Substitutions in a minibinder against an anti-sigma factor antagonist

The starting design is a 69-residue minibinder that lays two helices against an anti-sigma factor antagonist from an Oscillospiraceae bacterium. All structures and outcomes here are computed predictions, untested by experiment.

Target: MKMQKDVTFSENEKTLIAYIKCDIDHHTARRMREKIDSELFLKKPQLLIIDFSDVGFMDSSGLGLILGRVERATALRASVRVVGLSPTLMKLVRLAGIERVPNLSVSK

Starting design: NSEEESEEMYDEMLRVMDILLKLLIKLEDEKDKDEEAEEAKKKARKMLAKYWKKFMKFEREENEKEEQQ

Backbone model:
């Protein structure tokens, strides 16, 4: 069986949306960041949206995925928005204190 | 090599941050809200923020190396 998709994409002219399709741990996060970075380089959007609607669990690798994408997007002159966090994951993000990182917005 | 060293540094930073985050979760679940527990939470939050800043700086420096090559 082929590897299951861990991230899928859609875009319009200025926005790239990365839909995270599985729980985030050390192994899945590595694949996700590689795919997101490739799309950022190819599409050069003004905004990267990372959609967590299908994510039930993440550890610090998920927070690192977000922060690393902020740095990559900043280098490419794009900003990052995180959407779709469950209440549990939103609490995790708030506990981690990353909502205040420049060039990142977090919304429902 | 330097790629392996960068990945090891990345993984180690995430491991430390995961330990701190798990500690914060346990402290937030504590029913006893005494002064010592609140001070421990504050200290853990400060340490985690320092590690996020280190992580962001590490990522920025790695990106700059890639752009120069």
């Amino acid at each position: 069986m082929k590897m299951q998709k861990d991230v899928t994409f859609s875009e319009n002219e200025k926005t790239l949306i990365a839909y995270i399709k599985c729980d985030i741990d050390h192994h899945t996060a590595r694949r996700m960041r590689e795919k997101i970075d490739s799309e950022l380089f190819l599409k050069k959007p003004q905004l990267l949206i990372i959609d967590f609607s299908d994510v039930g669990f993440m550890d610090s690798s998920g927070l690192g995925l977000i922060l690393g994408r902020v740095e990559r997007a900043t280098a490419l002159r794009a900003s990052v928005r995180v959407v779709g966090l469950s209440p549990t994951l939103m609490k995790l993000v708030r506990l981690a204190g990353i909502e205040r990182v420049p060039n990142l917005s977090v919304s429902k | 090599n330097s790629e392996e060293e960068s990945e090891e540094m990345y993984d180690e930073m995430l491991r430390v941050m995961d330990i701190l985050l798990k500690l914060l979760i346990k402290l937030e679940d504590e029913k006893d809200k005494d002064e010592e527990a609140e001070e421990a939470k504050k200290k853990a939050r400060k340490m985690l923020a320092k590690y996020w800043k280190k992580f962001m700086k590490f990522e920025r420096e790695e990106n700059e190396k890639e752009e120069q090559q």

Helix 1 runs from the target's R30 and R33, past its S60, to its L92 and L95. Helix 2 rests L48, W52, F55 and M56 on a largely nonpolar target patch around G64, L67 and A96, then meets the target's E71 and R72 with polar side chains. Below, residues belong to the binder unless marked as the target's.

1. If we make L14D+E66Y+E67W, do we lose predicted affinity? Yes, it falls. D14 gains a hydrogen bond to target H26 but gives up leucine's packing on target S61, and D18 loses hold of target S60. In helix 2, W67 finds new packing, while Y66 forfeits the salt bridge to target R72. The lost contacts seem to outweigh the new ones.

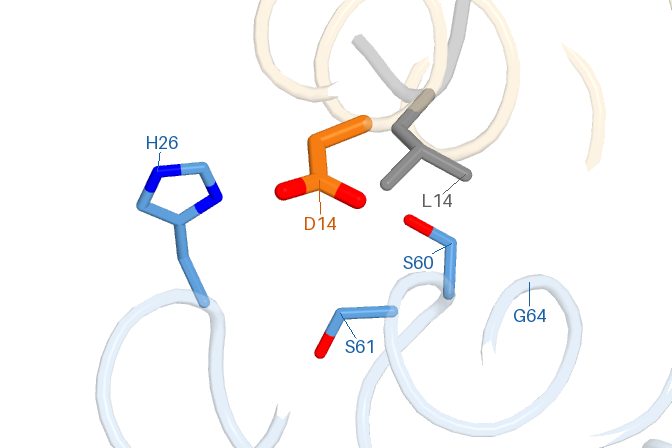
L14D beside target H26, S60, S61 and G64, with the old side chain gray, the new one orange and target residues blue. Throughout, dashed lines are the polar contacts of just the one model drawn; a bond that most other predictions lack is treated as absent in the text.

2. How does modelled binding shift, if at all, with E28R+F55H? Sharply downward, and no reliable pose emerges. E28 lay against target L95, and F55 covered target G64 and L67. Glycine leaves a flat surface that probably suits phenylalanine better than polar histidine, though the charge reversal at 28 may also matter.

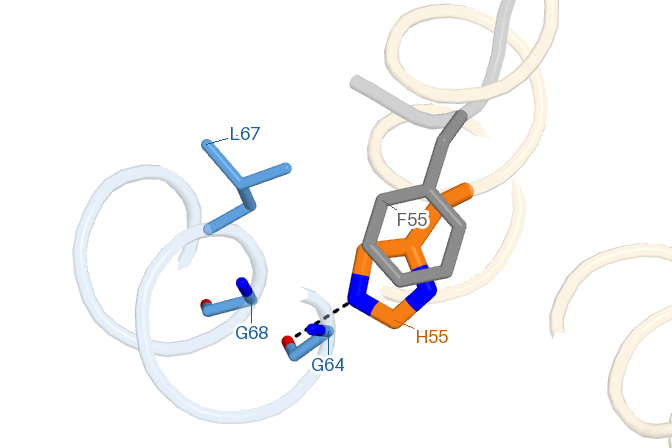
F55H beside target G64, L67 and G68.

3. Is Y10H+E28D harmful or helpful? Helpful, the prediction says. H10 gives up tyrosine's hydrogen bond and packing with target R33. The shorter acid D28 stays on target L95 and adds a salt bridge to target K91, while I25 settles against target L92. Those gains plausibly explain the result, and both substitutions are carried forward.

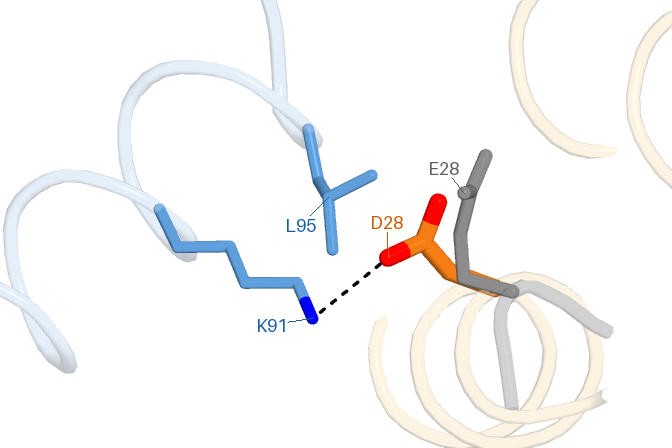
E28D beside target K91 and L95.

4. Is F55Y+M56F predicted to bind worse than the best design so far? Yes, far worse, with no dependable placement. F55 sat on target G64 and L67, and flexible M56 fitted among target L67, V70, E71 and V101. An added hydroxyl and a rigid ring may be hard to accommodate there.

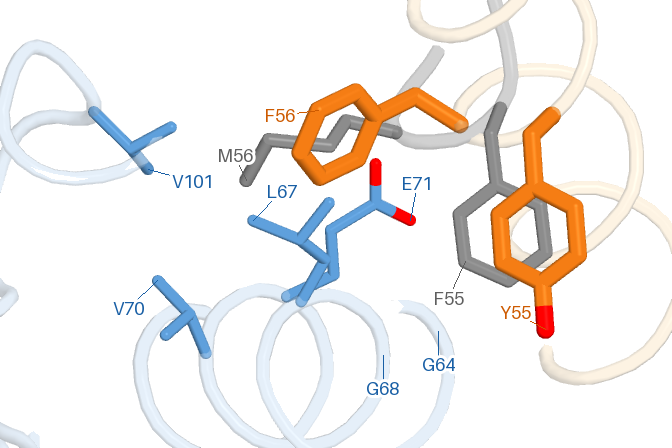
F55Y and M56F beside target G64, L67, V70, E71 and V101.

5. Is R45M+R60V likely to hurt the interaction? Yes, it is predicted to hurt badly. Position 45 only grazes target L95 with either side chain. V60 still touches target E71 but cannot form arginine's salt bridge, and M56 slips off target V101. The missing charge pair is the likelier cause.

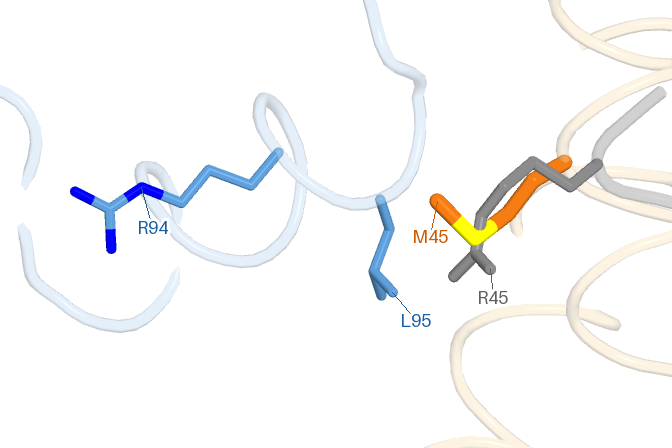
R45M beside target R94 and L95.

6. Does H10D+M17Q+N63Q gain or lose predicted affinity? It loses a great deal, and its position becomes uncertain. H10 only brushed target R33, and M17 target S60 and L67, whereas N63 hydrogen-bonded to target R72. A longer amide might miss that bond, or Q17 might sit poorly beside leucine; this mutant cannot separate the two.

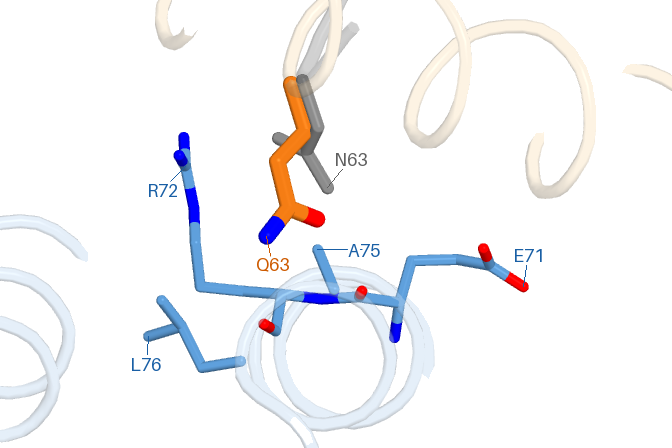
N63Q laid onto the earlier design's pose, beside target E71, R72, A75 and L76.

7. If we make L14M+M56P, does computed affinity drop? Yes, steeply, leaving no credible pose. L14 bonded to target S60 through backbone, which methionine could also do. Proline is more suspect, since it tends to break helices and would remove M56's reach to target L67 and V101.

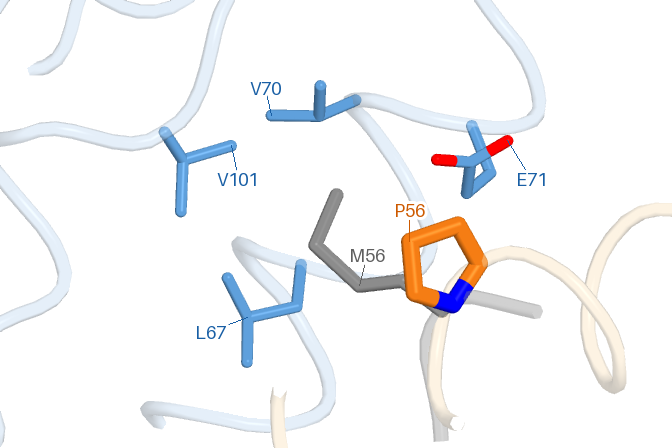
M56P laid onto the earlier design's pose, beside target L67, V70, E71 and V101.

8. Which way, if any, does predicted binding move with W52R+E67M? Strongly upward. R52 keeps tryptophan's contact with target L67 and its hydrogen bond to the backbone of target A96, but trades target I98 and V101 for G97. Arginine's long stem and hydrogen-bonding tip may suit this edge of the nonpolar patch. E67 hardly touched target A75 and M67 has no stable contact, so the contacts leave the size of the gain unexplained. Both substitutions are kept.

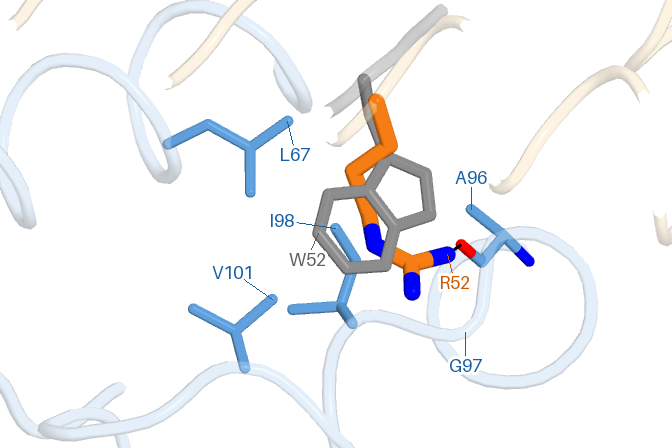
W52R beside target L67, A96, G97, I98 and V101.

9. Is L48K+R52D+N63K harmful or helpful? Very harmful, apparently: the model cannot place it reliably. K48 puts a charge where leucine met target A96. D52 cannot normally donate arginine's hydrogen bond to that residue's backbone, and K63 replaces a hydrogen-bonding partner of target R72 with a like charge. Any could contribute.

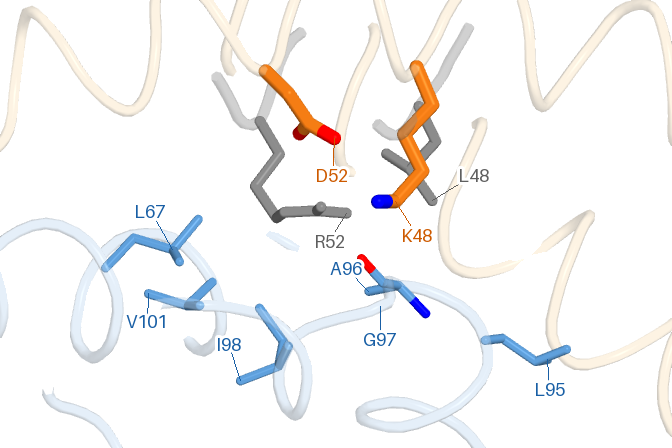
L48K and R52D laid onto the earlier design's pose, beside target L67, L95, A96 and G97.

10. Is L48Q+E59D expected to bind worse than the best design so far? Yes, much worse. Q48 still meets target A96, but brings a polar amide to a methyl group. D59 keeps target E71 yet loses glutamate's contact with target G68, and D11 leaves target H26. Both polarity at 48 and shorter reach at 59 may be costly.

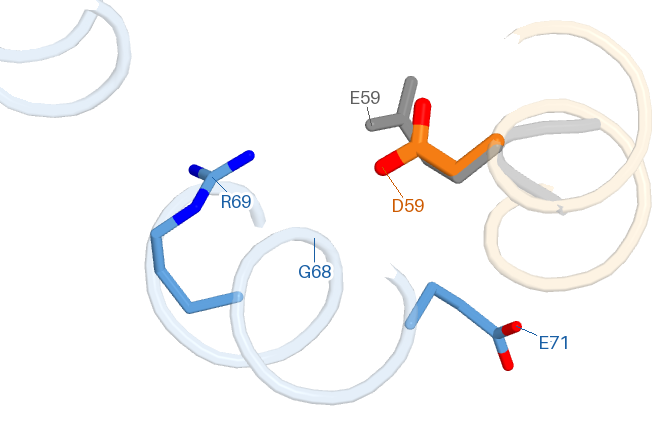
E59D beside target G68, R69 and E71.

11. Would L21M+L48I+R52Q hurt the interaction? Yes, severely in the prediction. M21 exchanges target L92 for target L63, L95 and A96, while I48, branched nearer its backbone, mostly loses target A96. Q52 preserves the backbone hydrogen bond but misses target G97. Broader contact at 21 apparently cannot offset a looser helix 2.

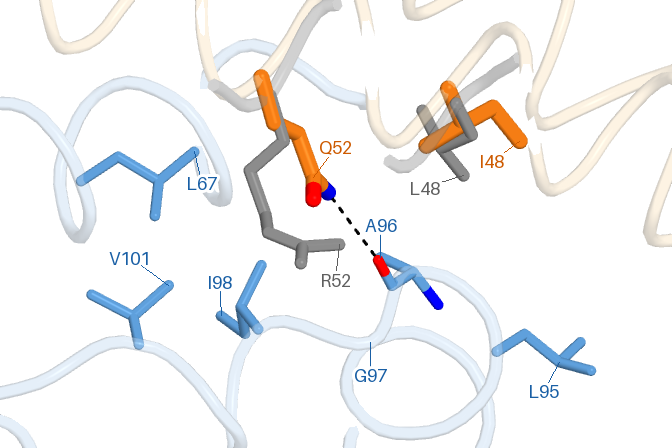
L48I and R52Q beside target L67, L95, A96 and G97.

12. Does D18N+L48Q+E66K gain or lose modelled affinity? It loses heavily, with no settled pose. N18 removes a charge near target D59, which might seem welcome, but D18 also hydrogen-bonded to target S60. Q48 again makes the partner of target A96 polar, and K66 would turn the salt bridge with target R72 into repulsion.

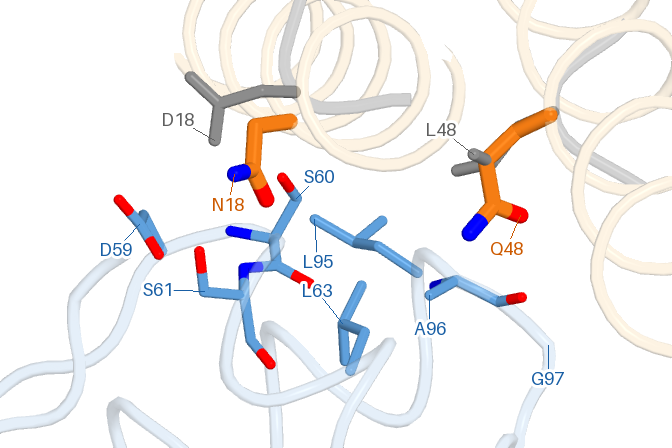
D18N and L48Q laid onto the earlier design's pose, beside target D59, S60, L95 and A96.

13. If we make E7L+L14I+L21D, do we lose predicted affinity? Yes, a lot, and the pose becomes unreliable. L7 cannot keep the salt bridge to target R33, and I14 adds branching beside the backbone bond to target S60. D21 may be the costliest, placing a charge where leucine packed against target L92.

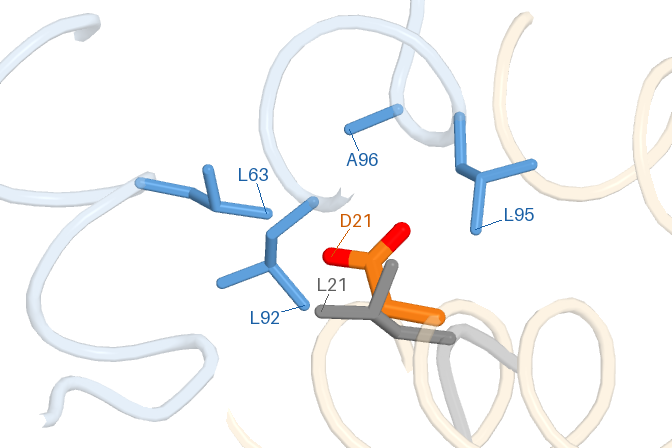
L21D laid onto the earlier design's pose, beside target L63, L92, L95 and A96.

14. How does computed binding shift, if at all, with R60K+N63F? It stays about the same. K60 touches target E71 without arginine's salt bridge. F63 trades the hydrogen bond to target R72 for packing on target R72, A75 and L76. The ring may compensate for the lost polar contacts. Neither substitution is kept.

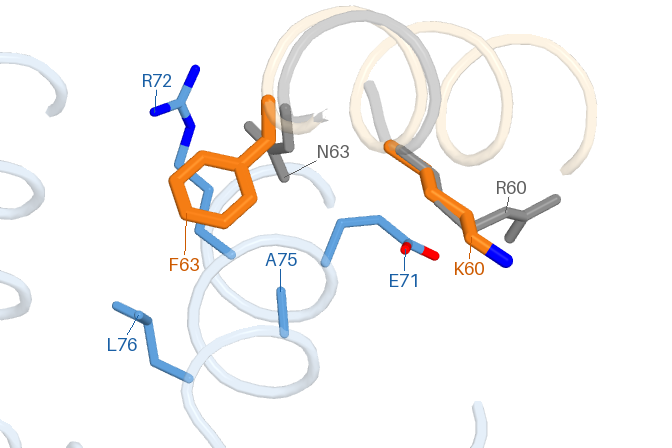
R60K and N63F beside target E71, R72, A75 and L76.

15. Is L21F+I25V+E66D harmful or helpful? The prediction is very harmful. F21 spreads from target L92 onto target S60, L63 and A96, while the smaller V25 largely loses target L92. D66 retains the salt bridge to target R72. Crowding at 21 or a gap at 25 is possible, but the contacts do not clearly explain so large a fall.

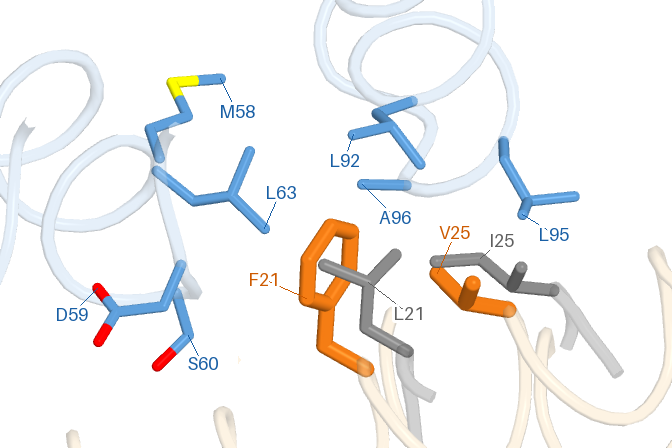
L21F and I25V beside target S60, L63, L92, L95 and A96.

16. Is L24A+Y51Q+M56L predicted to bind worse than the best design so far? No, better. Position 24 only skims target L95 and position 51 has no lasting contact, before or after. L56 keeps target L67, E71 and V101, dropping V70, while M17 now packs on target S60, L63 and L67. Smaller side chains may let the helices sit more snugly, and all three substitutions are kept.

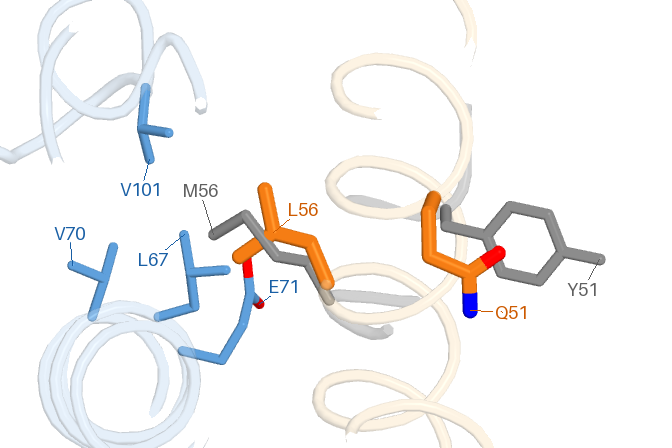
Y51Q and M56L beside target L67, V70, E71 and V101.

17. Is D29E+R52N likely to hurt the interaction? Yes, the model suggests so. E29 loses aspartate's salt bridge to target K91. N52 keeps target L67 and the backbone bond to target A96 but, like glutamine, misses target G97. M17 also loosens. Side-chain length seems to matter even where charge or hydrogen bonding is preserved.

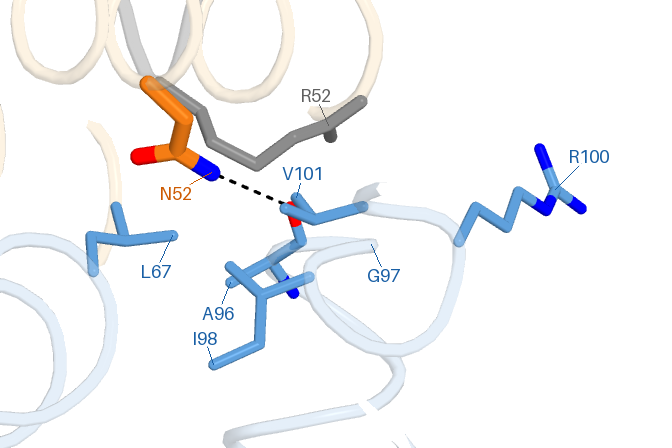
R52N beside target L67, A96, G97, I98 and V101.

The best design overall is mutant 16, which carries Y10H+L24A+E28D+Y51Q+W52R+M56L+E67M. It has a confidently modelled interface and is predicted to bind far better than the start.

Final design: NSEEESEEMHDEMLRVMDILLKLAIKLDDEKDKDEEAEEAKKKARKMLAKQRKKFLKFEREENEKEMQQ

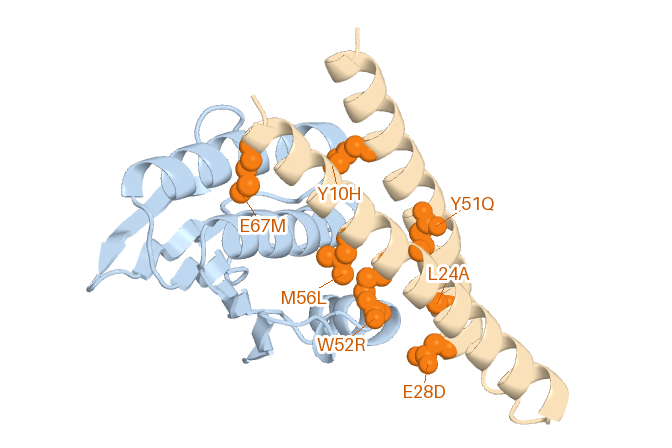
The final complex, with the target pale blue, the binder pale orange and side chains that differ from the start as orange spheres.

No substitution was tested alone, so each preference is an inference. At the center, the predictions favor nonpolar side chains of fitting size: M17, L21 and I25 against target L63, L67, L92 and L95; L48 on target A96; F55 over target G64; and L56 by target L67 and V101. At 52 they favor arginine, which reaches target G97 while bonding to the backbone of target A96.

Around this core they favor D18 at target S60, E59 reaching target G68, and complementary charges: E7 with target R30, D28 and D29 with target K91, R60 with target E71, and E66 with target R72. Position 63 appears to accept asparagine or phenylalanine. They argue against polar or charged residues in the nonpolar core, bulkier rings at 21, 55 or 56, proline in helix 2, and like charges facing target K91 or R72.